The starting design is an antibody Fv directed at the H repeat-associated yhhI domain protein from Gammaproteobacteria. It has no well-defined way of sitting on this target, so no starting contacts can be assigned. All structures here are computed, and each effect comes from comparing predicted interfaces, with nothing measured.

Target: MELKKLMEHISVIPDYRQAWNVEHKLSDILLLTICAVISGAEGWEDIEDFGETHLDFLKQYGDFENGIPVHDTIARVVSQGKIT

Starting design: VH: QVQLVQSGAEVKKPGASVKVSCKAFGYTFQYRGIHWVRQAPGQGLEWVGWIKLLNGNANYAQKFQGRVTMTRDTSISTAYMELSRLRSDDTAVYYCAREGGTASALDIWGQGTMVTVSS VL: DIQMTQSPSSVSASVGDRVTIACRASESIRRYLNWYQQRPGKAPQLLIYAASKLQSGVPSRFSGSGSGTDFTLTINSLQPEDFATYYCQQSRSSPYTFGGGTKLEIK

The predicted pose of the binder on its target:
């Protein structure tokens, strides 16, 4: 599956957070997480490290012009707002 | 061999427009962003903007908003920057540069295009 | 916009000297800091990316350090080809601003 098609599929997932409060869209965080896990990342710090190492790639498919979210943000968003 | 080759020097009058090209060789063009950076004579580097090559979306420094347009033609591996309503303080060397993998570093630079704006 | 302040603006040094150039960001840029070398009449070239990682082909006498707001480029045992202007750039947040540059001149 091309990453463009993957992004199309995950972009239909509703973002449960209020848009004005988020730095990165749910679809971009999911893109990062899926790509990192497929590439062998283990844990949220590995996902952040993958993002920083592949930033040029991710910037072509998602909105990462303000860098990669920190691992705590990734964990919180993927775990669906345990703290909300 | 990976390289970016830019179009030749331009001399323009105030109020005119200029379009600089940047042709990529030796890599798959559409998977790396292209940034534009300028340098006035004797001055430092100034970031102008960048373009995503997959979809053509661009982001510009606020200073250039409304006067700059970045485009690309992926069939010929070429990016473009057009700057309109030129004025004398737009005189500079304009560089294109490829975004690298880590930290959005600019790992390959074109040779630069001198744009001179004089009355 | 994130402001990048380089110091000093110029430095005179001799072959063999150790030189340190500082770069400060107006807010945290984590490790999104890149260093470029520009020789007179040439395009810039990437030296250091992600604050401390050496670009392929760059001599090991170059090193970078720092995170957050304060960063340093160090050149150990200066060589004649190192006399150039050095720029830092933050890549944390658009617009991806450069420092004002540091011109390294032969003493």

HC and LC mark the binder's heavy and light chains, each numbered sequentially.

## Candidate 1

Introducing leucine in place of both HC Asn55 and LC Tyr96 is predicted to lower binding. The swaps remove polar groups from CDR-H2 and CDR-L3, but neither design docks reliably, so contacts cannot explain the drop. The start remains the working design.

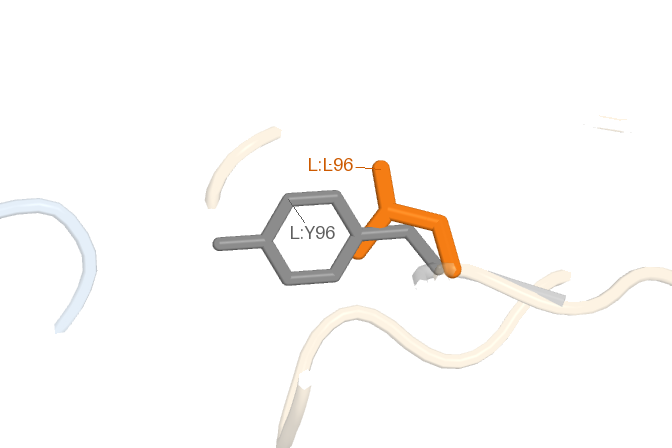
Leucine in place of LC Tyr96, with the old side chain gray, the new one orange, and no target residue (blue in close-ups) near enough to draw. These views use one predicted model apiece and draw its polar contacts as dashes; a bond that most other predictions lack is treated as absent in the text.

## Candidate 2

Consider arginine in place of HC Ser104. It hurts predicted binding. A small hydroxyl in CDR-H3 gives way to a long cation, but the pose stays uncertain and the cause is unclear. Serine stays.

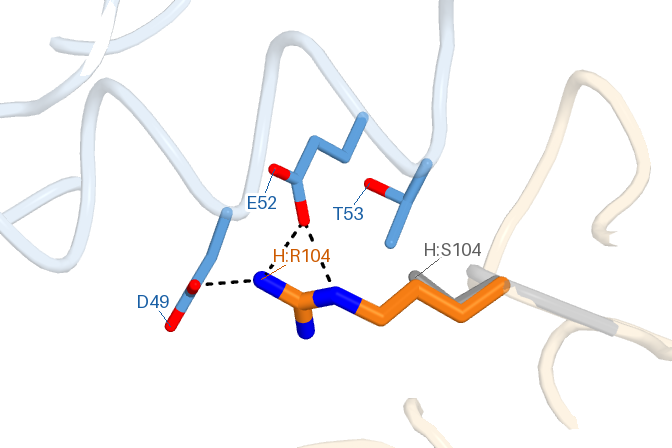
Arginine in place of HC Ser104, with target Asp49, Glu52 and Thr53.

## Candidate 3

With histidine in place of LC Arg30 and tryptophan in place of LC Tyr96, predicted binding is impaired. CDR-L1 loses a positive charge and CDR-L3 gains bulk, with no dependable placement to show which matters. Neither is kept.

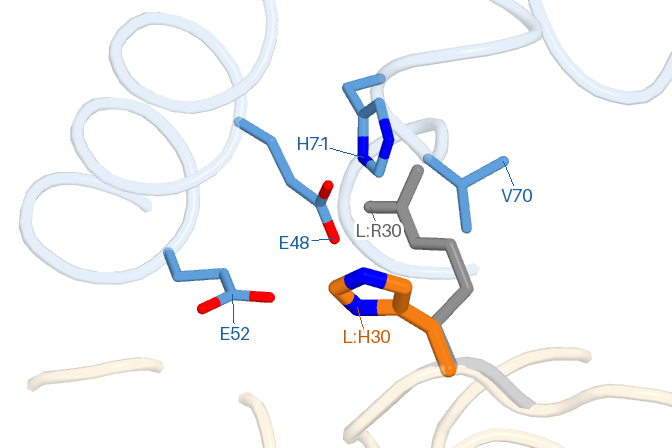
Histidine in place of LC Arg30, with target Glu48, Glu52, Val70 and His71.

## Candidate 4

Change: threonine in place of HC Leu53 and arginine in place of HC Gly101. Predicted verdict: stabilizing for binding.

The binder now takes a definite pose. In CDR-H2, the HC Thr53 backbone hydrogen-bonds to target Gln60. In CDR-H3, HC Arg101 forms main-chain hydrogen bonds with target Leu55 and Asp56 and rests against the latter, whose acidity plausibly suits arginine. The swaps cannot be credited separately, and both enter the working design.

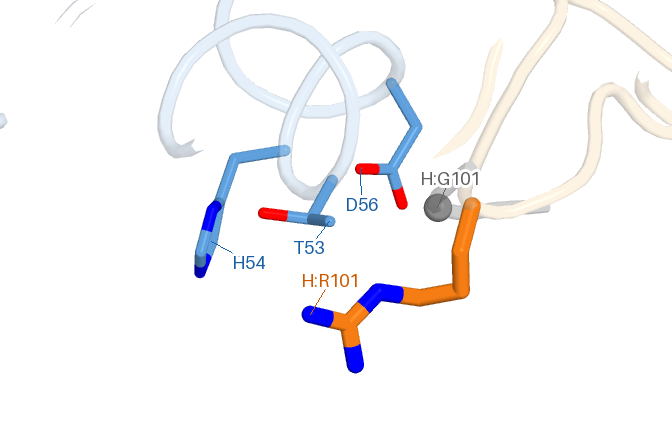
Arginine in place of HC Gly101, with target Thr53, His54 and Asp56.

## Candidate 5

Introducing threonine in place of HC Asn55 and tyrosine in place of HC Glu99 is expected to lower binding sharply. HC Asn55 only grazes target Gln60, whereas HC Glu99 forms a salt bridge with target Lys59. Neutral tyrosine cannot replace that charge pair, which may be why the pose becomes uncertain. Both swaps are dropped.

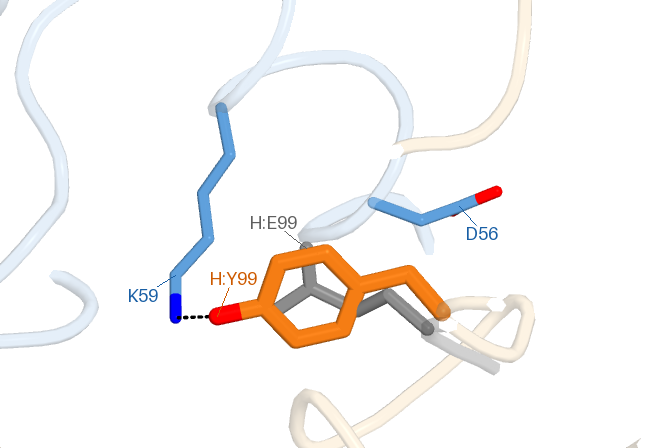
Tyrosine in place of HC Glu99, with target Asp56 and Lys59.

## Candidate 6

Consider phenylalanine in place of HC Arg32 and histidine in place of LC Arg92. Together they badly hurt predicted binding. In the working design, HC Arg32 pairs with target Asp56, while LC Arg92 pairs with target Glu23 and hydrogen-bonds to the Asn66 backbone. Removing both cations from an acidic surface may explain why the candidate has no clear pose. It is set aside.

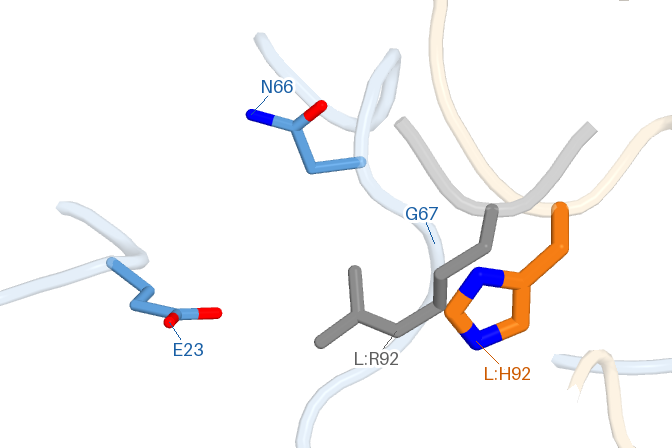
Histidine in place of LC Arg92, with target Glu23, Asn66 and Gly67.

## Candidate 7

With aspartate in place of HC Trp50 and isoleucine in place of HC Ala103, modelled binding is impaired. The tryptophan lies against target Lys59 and Glu65, while aspartate makes no lasting contact. The alanine skims target Glu52 and Leu55, while isoleucine meets Asp49 and Thr53 in an altered pose. Trading a broad ring for an acid near target Glu65 is a plausible cost. Neither swap is kept.

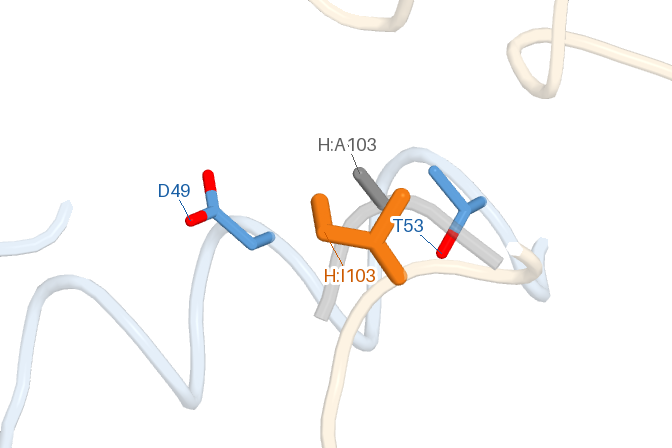
Isoleucine in place of HC Ala103, with target Asp49 and Thr53.

## Candidate 8

Change: glutamate in place of HC Thr102. Predicted verdict: stabilizing for binding.

Threonine's hydrogen bond to the target Glu52 backbone goes, and the longer glutamate leans on target Thr53. Elsewhere, HC Lys52 gains contact with target Gln60 as HC Asn59 leaves target Glu65. The glutamate forms no salt bridge, so the benefit may come from adjusted packing. It joins the working design.

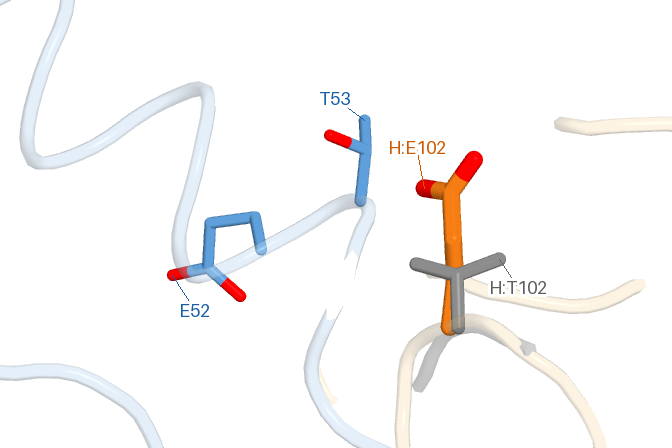
Glutamate in place of HC Thr102, with target Glu52 and Thr53.

## Candidate 9

Introducing glutamine in place of HC Gly100 is predicted to lower binding greatly. Glycine hardly meets target Asp56, yet without it the binder cannot be placed reliably. CDR-H3 probably needs its small size or backbone freedom, and it stays.

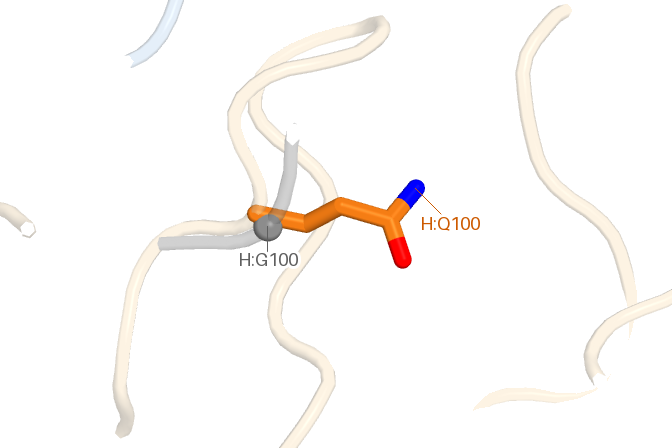
Glutamine in place of HC Gly100, with no target residue near enough to draw.

## Candidate 10

Consider leucine in place of LC Ser94. It helps predicted binding. Serine only brushes target Glu65 and Asn66, whereas leucine settles against Glu65 and hydrogen-bonds to Asn66 through its backbone. HC Lys52 also gains a salt bridge to target Glu65. The larger nonpolar side chain seems to fit this target loop better, and it is carried forward.

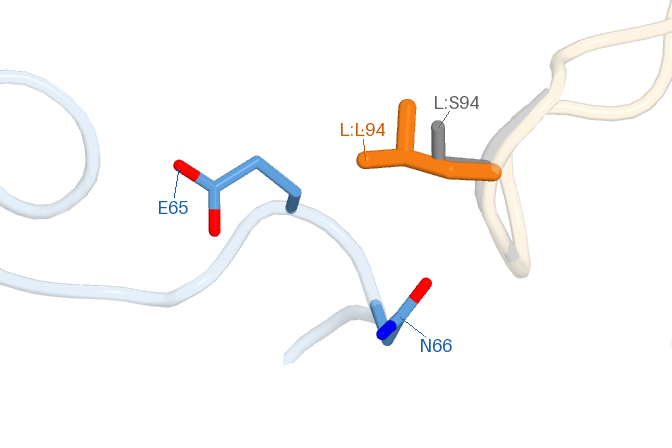
Leucine in place of LC Ser94, with target Glu65 and Asn66.

## Candidate 11

With threonine in place of LC Arg92 and arginine in place of LC Leu94, predicted binding is severely impaired. The swaps remove the charge partner of target Glu23 and the leucine against target Glu65, and no trustworthy pose remains. Moving the cation along CDR-L3 apparently does not compensate. Both are discarded.

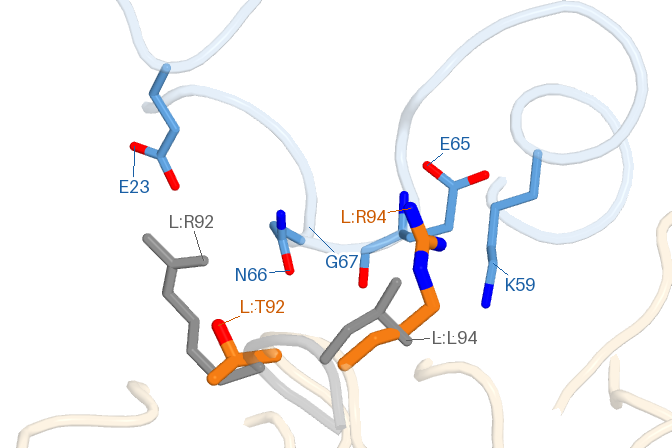
Threonine in place of LC Arg92 and arginine in place of LC Leu94, with target Glu23, Glu65 and Asn66.

## Candidate 12

Change: lysine in place of HC Ala103 and valine in place of LC Arg30. Predicted verdict: strongly destabilizing for binding.

Valine can reproduce neither the arginine's salt bridge to target Glu52 nor its hydrogen bond to the Ile68 backbone. Lysine may also crowd the space near target Glu52 and Leu55. Either could unsettle the pose, which is now uncertain, and the working design stands.

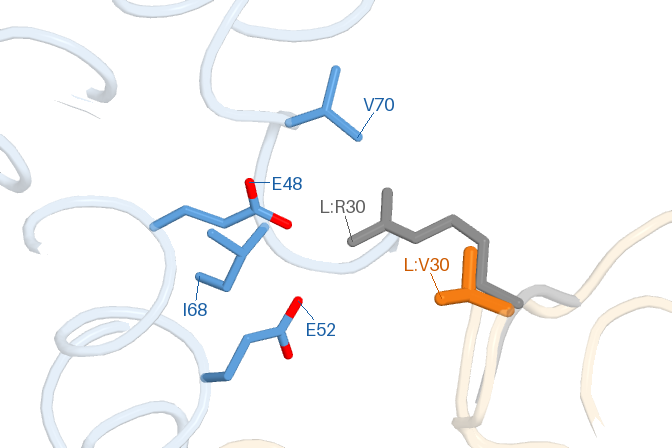
Valine in place of LC Arg30, with target Glu48, Glu52, Ile68 and Val70.

## Candidate 13

Introducing isoleucine in place of LC Leu94 is expected to leave binding about the same. The isomer keeps the contacts with target Glu65 and Asn66, although HC Lys52 loses its salt bridge to Glu65. Either aliphatic shape appears to serve. Leucine stays.

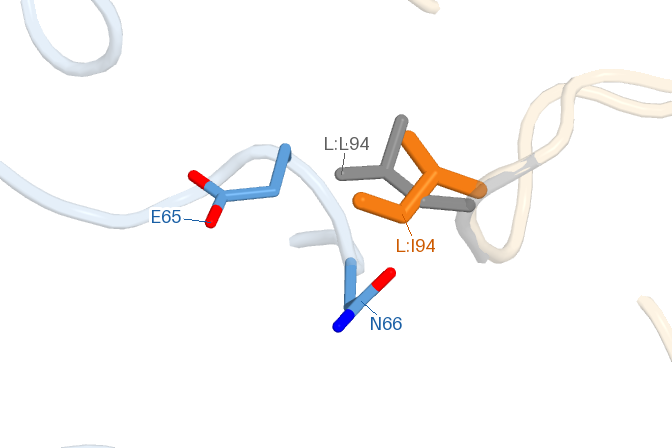
Isoleucine in place of LC Leu94, with target Glu65 and Asn66.

## Candidate 14

Consider serine in place of HC Arg32 and glycine in place of LC Ser91. The pair helps predicted binding.

HC Ser32 gives up the salt bridge to target Asp56 and only skims Asp56 and Gln60, while LC position 91 remains marginal to target Glu65. The gains lie elsewhere: HC Lys52 hydrogen-bonds to the target Lys59 backbone, and LC Tyr32 meets target Leu55. Smaller residues may let their neighbours approach more closely. Both enter the working design.

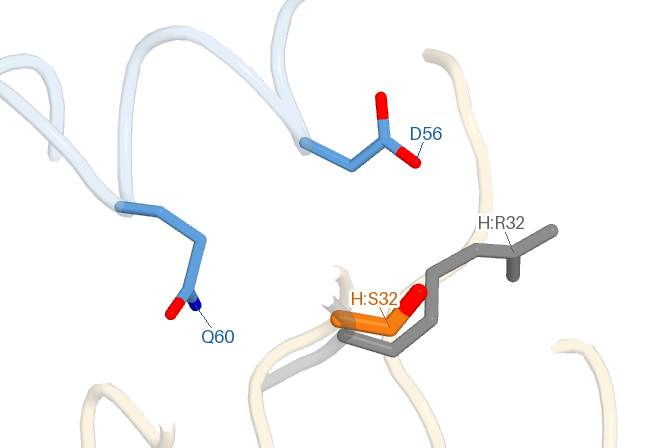
Serine in place of HC Arg32, with target Asp56 and Gln60.

## Candidate 15

With leucine in place of HC Gly33 and glycine in place of HC Arg101, computed binding is greatly impaired.

Leucine extends a faint touch on target Gln60 into contact with Asp56, Lys59 and Gln60. HC Gly101 keeps the main-chain bonds but loses arginine's packing against target Asp56. HC Gln30 and Glu99 gain contacts, while LC Ser93 leaves target Asn66. These mixed changes do not explain so large a drop. Neither swap is kept.

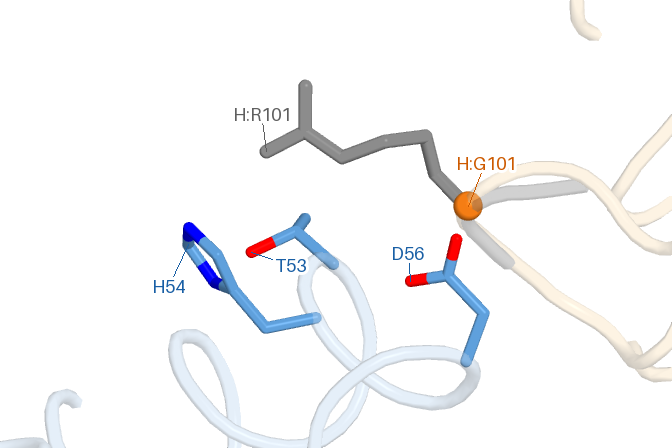
Glycine in place of HC Arg101, with target Thr53, His54 and Asp56.

## Candidate 16

Change: aspartate in place of HC Thr53 and lysine in place of HC Glu99. Predicted verdict: strongly destabilizing for binding.

The pose becomes unreliable. HC Thr53 reaches target Gln60 through its backbone, as aspartate could, so suspicion falls on the charge reversal facing target Lys59. Candidate 5 agrees, though neither isolates HC Glu99. Both swaps are dropped.

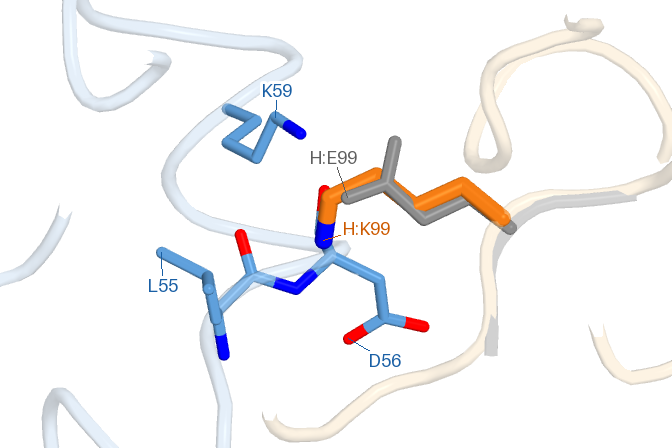
Lysine in place of HC Glu99, with target Leu55, Asp56 and Lys59.

## Candidate 17

Introducing histidine in place of HC Ser32 and serine in place of LC Leu94 is predicted to lower binding sharply. Histidine, like the serine it replaces, just grazes target Asp56 and Gln60. LC Ser94 loses close contact with target Glu65 and Asn66, and HC Lys52 releases target Lys59. Candidate 10 suggests that the missing leucine accounts for at least part of the drop. The working design stands.

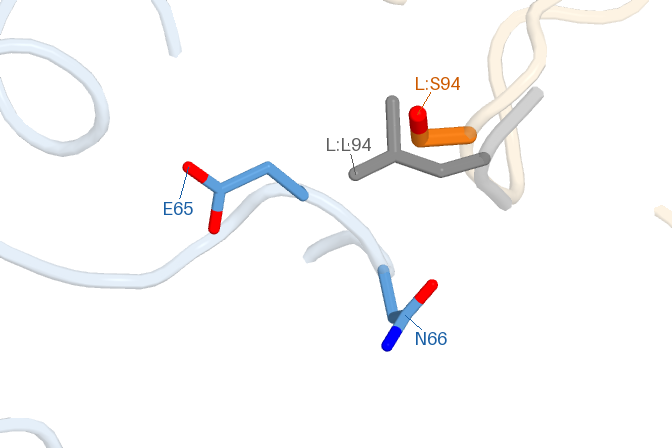
Serine in place of LC Leu94, with target Glu65 and Asn66.

## The final design

Candidate 14 ranks best, with predicted binding far better than the start. It carries HC Ser32, Thr53, Arg101 and Glu102, plus LC Gly91 and Leu94.

Final design: VH: QVQLVQSGAEVKKPGASVKVSCKAFGYTFQYSGIHWVRQAPGQGLEWVGWIKTLNGNANYAQKFQGRVTMTRDTSISTAYMELSRLRSDDTAVYYCAREGREASALDIWGQGTMVTVSS VL: DIQMTQSPSSVSASVGDRVTIACRASESIRRYLNWYQQRPGKAPQLLIYAASKLQSGVPSRFSGSGSGTDFTLTINSLQPEDFATYYCQQGRSLPYTFGGGTKLEIK

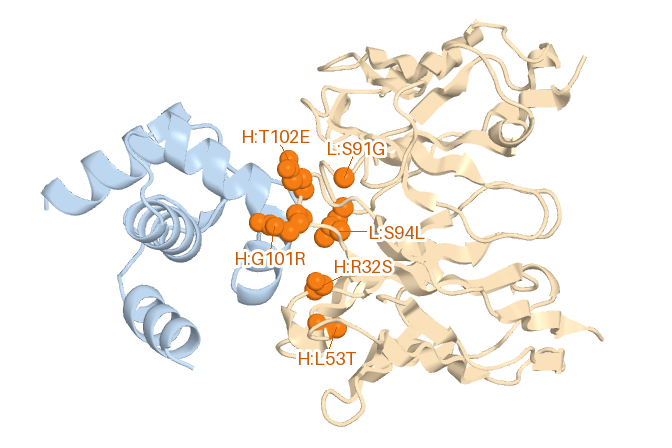
The final complex, with the target pale blue, the binder pale orange, and side chains that differ from the start as orange spheres.

## What this target wants

The predictions favor a binder that surrounds target Lys59, using an acid at HC 99, an aromatic ring at HC 50, and hydrogen bonds from HC Ser104 and LC Tyr96. Along the same helical stretch, HC Arg101 makes backbone bonds to target Leu55 and Asp56, as HC Thr53 and Leu54 do to target Gln60. Glutamate is preferred to threonine at HC 102, beside target Thr53.

Around that centre, the predictions favor well-placed cations: HC Lys52 for target Asp63 and Glu65, and LC Arg30, alongside LC Tyr32, for target Glu52. The target loop at Glu65 and Asn66 suits arginine at LC 92 and leucine or isoleucine at LC 94.

They also favor glycine at HC 100 and, as a pair, small residues at HC 32 and LC 91. They argue against combinations that remove HC Glu99, HC Trp50, LC Arg30 or LC Arg92, and against assuming that an extra salt bridge or more contact makes a better design.